# Shaping a minibinder against a Burkholderiales GAF domain

This site asks a binder to cover a partly nonpolar helical surface while accommodating the arginines around it and the polar groups of adjoining strands and loops. The target was a GAF domain-containing protein from Burkholderiales, and the binder was a 73-residue, three-helix miniprotein. All structures and outcomes came from computation, not from experiment.

Target sequence: MAASIEHQLRQVGTQFADGKIDHPTARMRIVSAIQGHFRCSRVSYWYLYGEPGDRVLECVVSSGVEADTHAPGQRFLESAAPDYIQALIGARMYVCEDTLTDPNFASLRERYLKPNASRALLDAALSANGKMIGVLCLEQVGGPRKWTRPEVMAALRIATGISMFVARFNAQSVQVAAVQ

Starting binder: DDDDVDEFFKDMFKFVDKDDYPEVLRDFLDVLKSFIKMFIKNDDDESREIYKDMIEDYLEVIKLFLEFIKKNQ

Computed backbone of the complex, before any changes:
Amino acid sequence: MAASIEHQLRQVGTQFADGKIDHPTARMRIVSAIQGHFRCSRVSYWYLYGEPGDRVLECVVSSGVEADTHAPGQRFLESAAPDYIQALIGARMYVCEDTLTDPNFASLRERYLKPNASRALLDAALSANGKMIGVLCLEQVGGPRKWTRPEVMAALRIATGISMFVARFNAQSVQVAAVQ
Amino acid sequence: DDDDVDEFFKDMFKFVDKDDYPEVLRDFLDVLKSFIKMFIKNDDDESREIYKDMIEDYLEVIKLFLEFIKKNQ
């Protein structure tokens, strides 16, 4: 029987706090545990930085199905889908059951028709220092997915809890840029 | 399950330096304010229900954090 997601994430936190694993290892284990729990295609963590209108999501780590868009350092610009990014930031979350029919993804149809592109996604904000500092993104490829109410609530709780852990261990220069 | 969630937050709160407790509480309140705004702004029943649940869950997180602060003064 697999341990609960809460237990798994606590173990990662303890191992990191005890100096047994480093930042990159902890971040990968977090997204891998979440991906396994939700049984979705991909889970990724993104830094958020920049000014309104010019915000950037930059991929830190991804677990699951590979895509060129999810290599570490890859960027998703607010200008590519301003309605999606503005809705995500305003609500501190975004629920998309089908990227091919969601109006906020209309400008991205070419991107979301590729084989490993997300067909559904669930975003939860990571917050620290009075600001949204990143996004935890759960994704399904291959077809649409209805994110159930318990799943949405669990993702938001996980994001809230890990924000304090993730913010403490983010690189200083990236964190300062995101705040500014 | 509920015990697992409480213990999860308790462990995560340990990553917060005591000097940052007021800032973290402010962060939680700003997030709650955003959820309340979205609840008020949305017209469809499914969205309102989700934001209502987000507000309720987040209030419990804030309560847990306040209890944590009180215990760790």

Each candidate was built on the running best and compared with it. Substitutions always refer to the binder.

## Contacts along the three binder helices

The first candidate combined F9Y, V16I and D53S. F9 lay against target R157, T160 and G161, V16 touched target M164, and D53 paired with target R149 beside M153. The set was predicted to be deleterious. Y9 lost R157, S53 gave up the salt bridge, and I16 stayed on M164. Binder F15 and D17 also lost their polar bonds to target R168. These losses probably mattered, but no single substitution could be blamed.

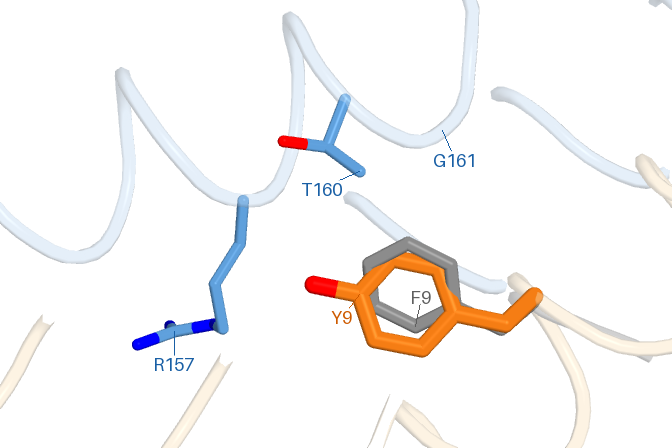
F9Y beside target R157, T160 and G161, with the old side chain gray, the new one orange and target residues blue. Dashes in these pictures mark polar contacts in a single prediction; a bond that most other predictions lack is treated as absent in the text.

D27F was paired with V61S. In helix 2, D27 touched target A128 and hydrogen-bonded to the backbone of N129 and G130, while V61 only grazed target T160. The prediction was deleterious, so the starting design remained the running best. F27 rested on target R92 and S127, and S61 bonded to R157. A phenyl ring cannot replace a carboxylate's backbone hydrogen bonds, which may explain part of the cost.

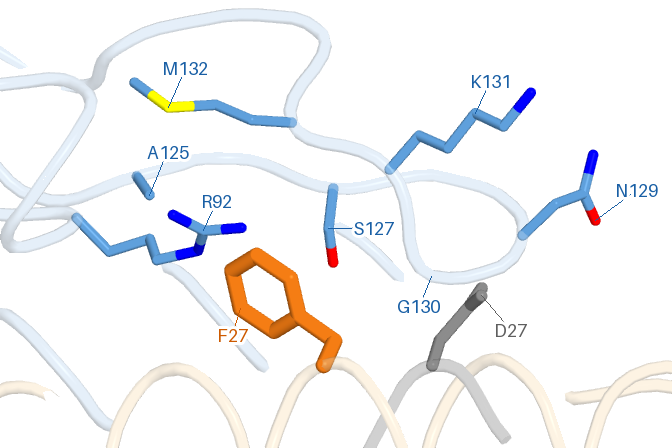
D27F near target R92, S127, N129, G130 and K131.

D11W replaced a helix 1 aspartate that formed a salt bridge with target R10. It was predicted to be strongly deleterious. The tryptophan reached target R10, G13 and T14 and hydrogen-bonded to T14, but the charge pair was gone, and binder F8 slipped off R10. Complementing this arginine apparently mattered more than covering extra surface.

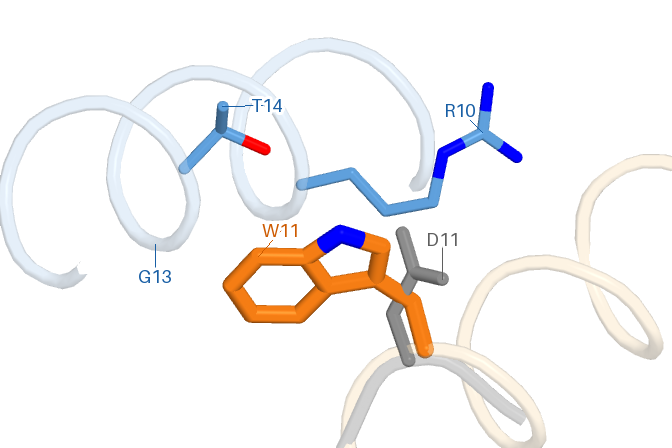
D11W with target R10, G13 and T14.

## Around target M164

V24Q lengthened a helix 2 residue that had no consistent contact with the target. This substitution was predicted to be strongly beneficial and gave a new running best. Q24 reached target M164, although binder Y51 left target M93. Glutamine may suit this spot because its methylenes can lie against methionine while its amide stays in polar surroundings.

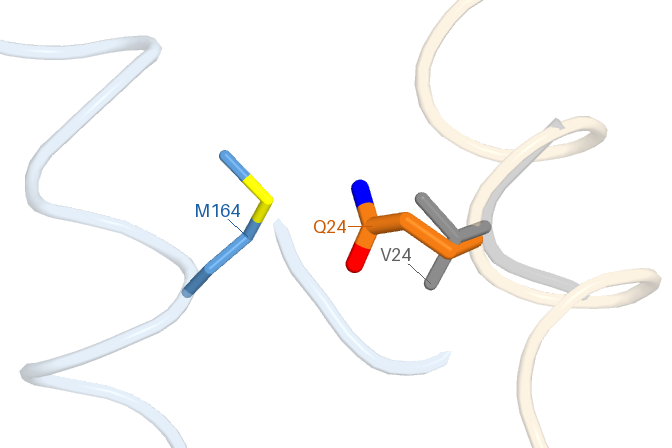
V24Q next to target M164.

The next candidate carried F9Y and F13P, changing the ring on target R157, T160 and G161 and the ring on target M164. A strongly deleterious effect was predicted. Y9 kept its neighbors and added a hydrogen bond to the R157 backbone, whereas P13 made no lasting contact. Proline removes the aromatic surface and can disrupt a helix, making it a plausible culprit, though F9Y was never tested alone.

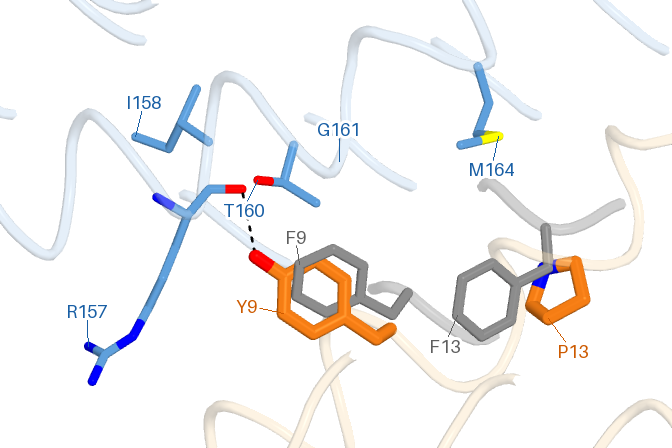
F9Y and F13P along target R157, I158, T160, G161 and M164.

Q24L put a purely nonpolar side chain in place of the glutamine touching target M164. It was predicted to be strongly deleterious, and Q24 was retained. Leucine also touched M164, so the contacts did not explain the difference. Taken together, valine, glutamine and leucine suggested that the amide or the unbranched shape mattered as well as reach.

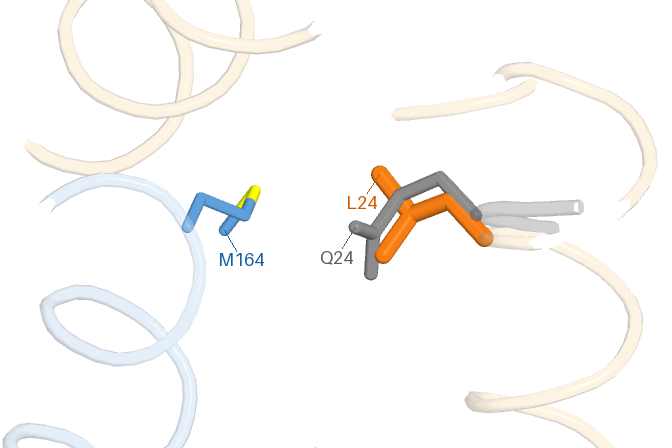
Q24L beside target M164.

## The binder's aromatic side chains

F8I, E23Q and I50M were introduced together. F8 sat between two target helices, among E6, L9, R10, I158, G161 and I162. E23 touched target N129, and I50 brushed target R149 and M153. The combination was predicted to be strongly deleterious. I8 retained only E6, while Q23 stayed on N129 and M50 reached target M93. The shorter, branched isoleucine probably could not fill the space occupied by the ring.

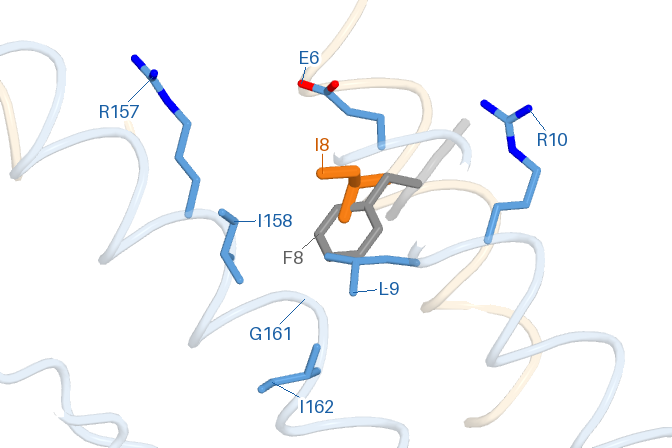
F8I among target E6, L9, R10, R157, I158, G161 and I162.

F28N exchanged a helix 2 ring resting on target M164 for a small amide. The predicted effect was deleterious. N28 made no stable target contact, and new contacts from binder V31 and S34 to target R92 did not compensate. Position 28 seemed to need nonpolar bulk.

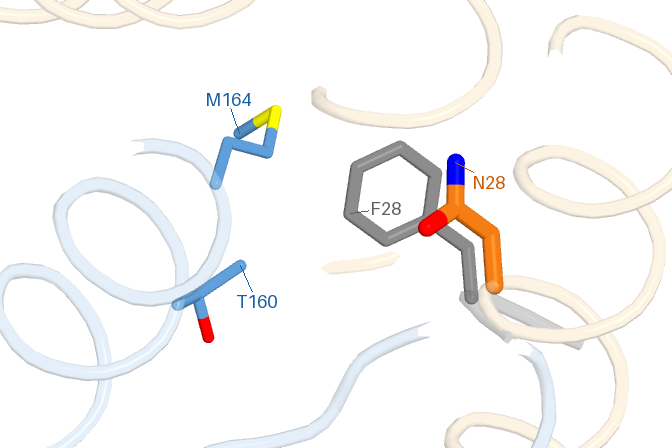
F28N near target T160 and M164.

F15Y added a hydroxyl to a ring surrounded by target G13, F16, M164, F165 and R168. It was predicted to be neutral and was not carried forward. Y15 kept most of that packing and the backbone hydrogen bond to R168, and it also bonded to the G13 backbone. The new bond may merely have repaid the cost of taking the hydroxyl out of water.

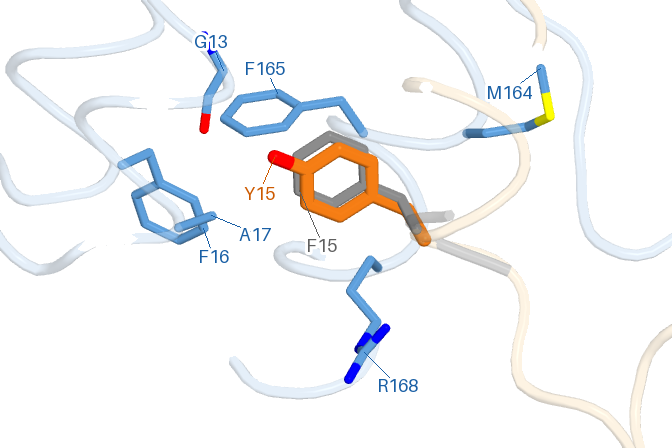
F15Y with target G13, F16, A17, M164, F165 and R168.

Y58R altered a helix 3 residue that leaned on target T160. The prediction was neutral, leaving the tyrosine in place. R58 hydrogen-bonded to T160. Elsewhere, binder Q24 bonded to the target N129 backbone, and binder D27 traded its backbone partners for target S127. These exchanges appeared to balance out.

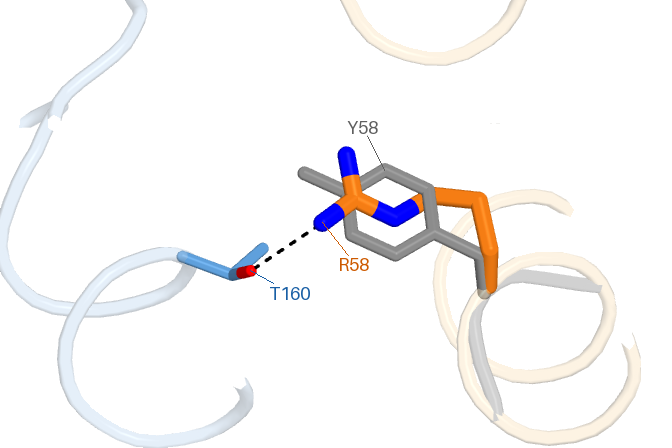
Y58R at target T160.

Another candidate joined F8K with E49W. F8 occupied its niche by target L9, I158 and I162, whereas E49 had little contact with target R149 in this model. The pair was predicted to be strongly deleterious. W49 spread over target R149, V152 and M153, but K8 touched only E6 and placed a positive charge near R157. As with F8I, the emptied niche was a likely cause, although both candidates carried other substitutions.

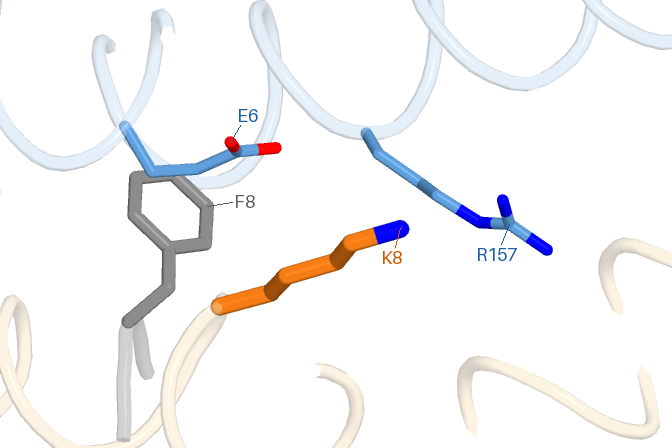
F8K with target E6 and R157, the old binder laid onto the new pose.

## The rim near target R92 and N129

D27E and S34I both changed helix 2. D27 lay along target A128, N129 and G130, bonding to the loop backbone, and S34 scarcely reached target G90 and R92. Together they were predicted to be beneficial and entered the running best. E27 hydrogen-bonded to target S127 and the K131 backbone, while I34 settled against target A91 and R92. Longer reach with the carboxylate preserved, added nonpolar contact, or both could have accounted for the gain.

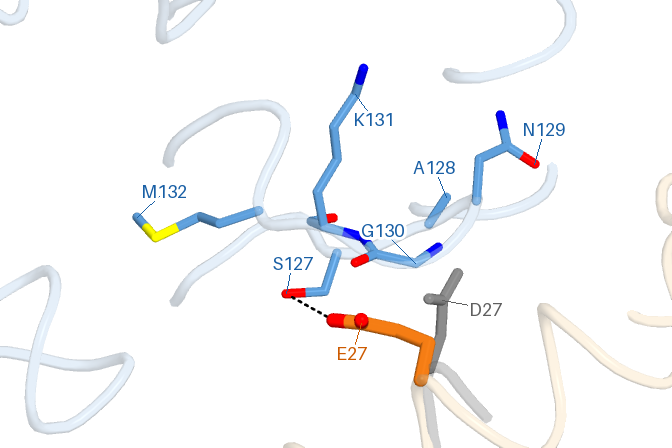
D27E along target S127, A128, N129, G130, K131 and M132.

I34P, E49K and Y58K followed. In the updated model, I34 covered target A91 and R92, E49 formed a salt bridge with target R149, and Y58 touched and hydrogen-bonded to target T160. This set was predicted to be strongly deleterious. P34 lost most of its contact, K49 faced the like charge of R149, and K58 kept only the hydrogen bond. Helix distortion and repulsion were both plausible causes. The neutral Y58R result made position 58 a less obvious one.

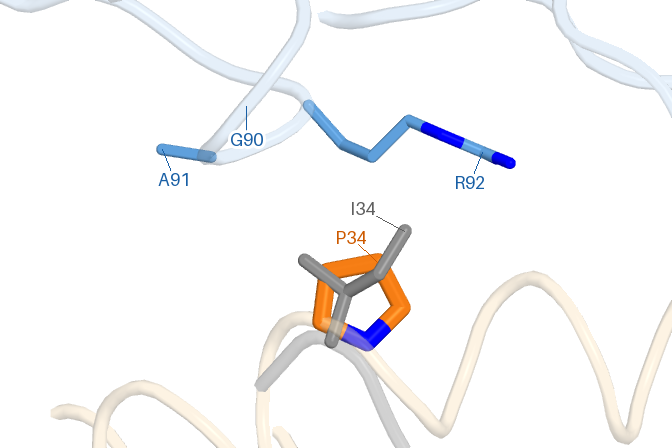
I34P near target G90, A91 and R92.

F13H, F15L and D20T made up the next candidate. F13 touched target M164, F15 contacted target G13, A17, M164, F165 and R168, and D20 skimmed target N129. The outcome was predicted to be strongly deleterious. No reliable bound arrangement emerged, so new contacts could not be assigned. Changing two neighboring phenylalanines may have undermined the nonpolar patch around M164.

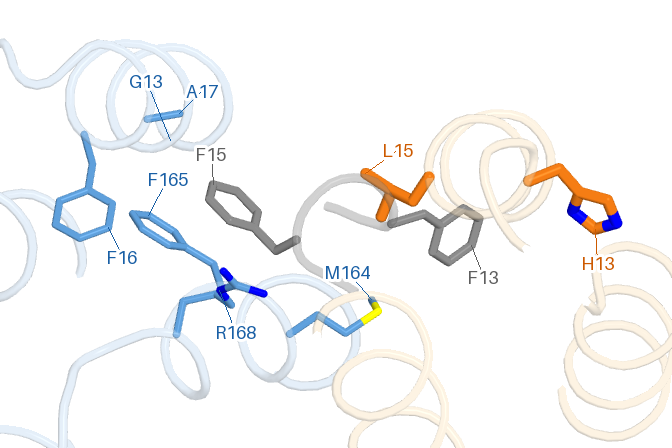
F15L and F13H near target G13, F16, A17, M164, F165 and R168, the variant laid onto the earlier design's pose.

D20N, E23A and D57E were tested as a group. D20 and E23 lay at the fringe of the target N129 loop, and D57 touched target M153. The group was predicted to be beneficial and became the running best. N20 and A23 both rested against N129, and E57 reached target R157. Binder E27 also gained a salt bridge with target R92, and binder I50 met target V152 and M153. Less negative charge beside the loop and a longer acid near R157 may have helped, but their contributions were not separated.

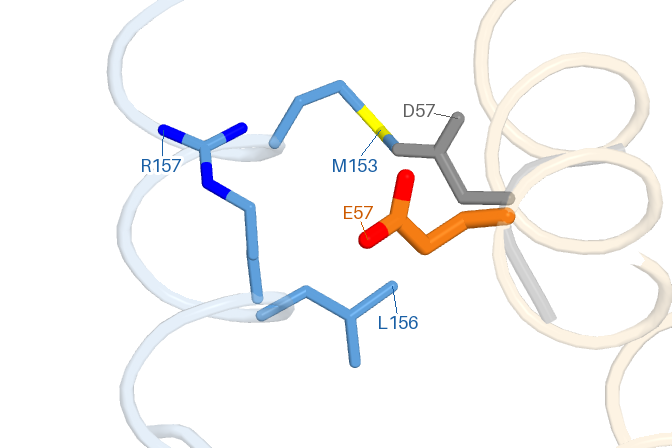
D57E with target M153, L156 and R157.

## The assembled interface

The best design overall carried D20N, E23A, V24Q, D27E, S34I and D57E. It had a confidently modelled interface and was predicted to be a large improvement on the start.

Final binder: DDDDVDEFFKDMFKFVDKDNYPAQLREFLDVLKIFIKMFIKNDDDESREIYKDMIEEYLEVIKLFLEFIKKNQ

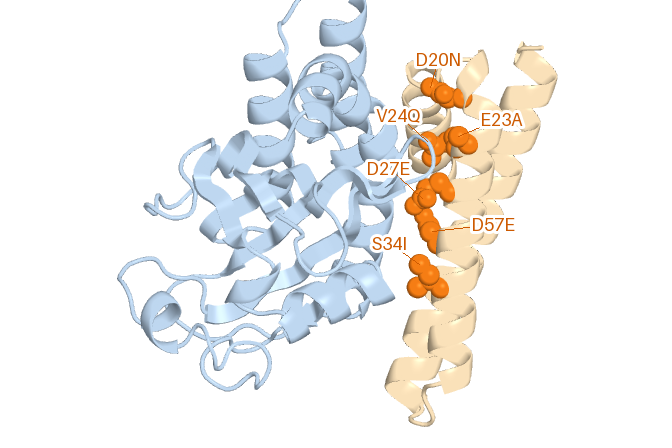
The final complex, with the target pale blue, the binder pale orange and side chains that differ from the start shown as orange spheres.

The predictions favored an aromatic center: binder F8 between the target helices, F9 over target G161, F13 and F28 against target M164, and phenylalanine or tyrosine at binder position 15 by target F165. Beside M164, binder position 24 favored glutamine over valine or leucine.

Around that center, the predictions favored acids facing target arginines, most clearly binder D11 with target R10. The final model also paired binder D17 with target R168, and binder E49 and D53 with target R149. On the rim, the favored combinations placed glutamate at binder positions 27 and 57, isoleucine at 34, and small uncharged residues at 20 and 23. Position 58 tolerated tyrosine or arginine.

The predictions argued against shrinking the central rings, trading the bond to target R10 for bulk, and, less certainly, placing prolines in the contact helices or lysines near target R149 and R157.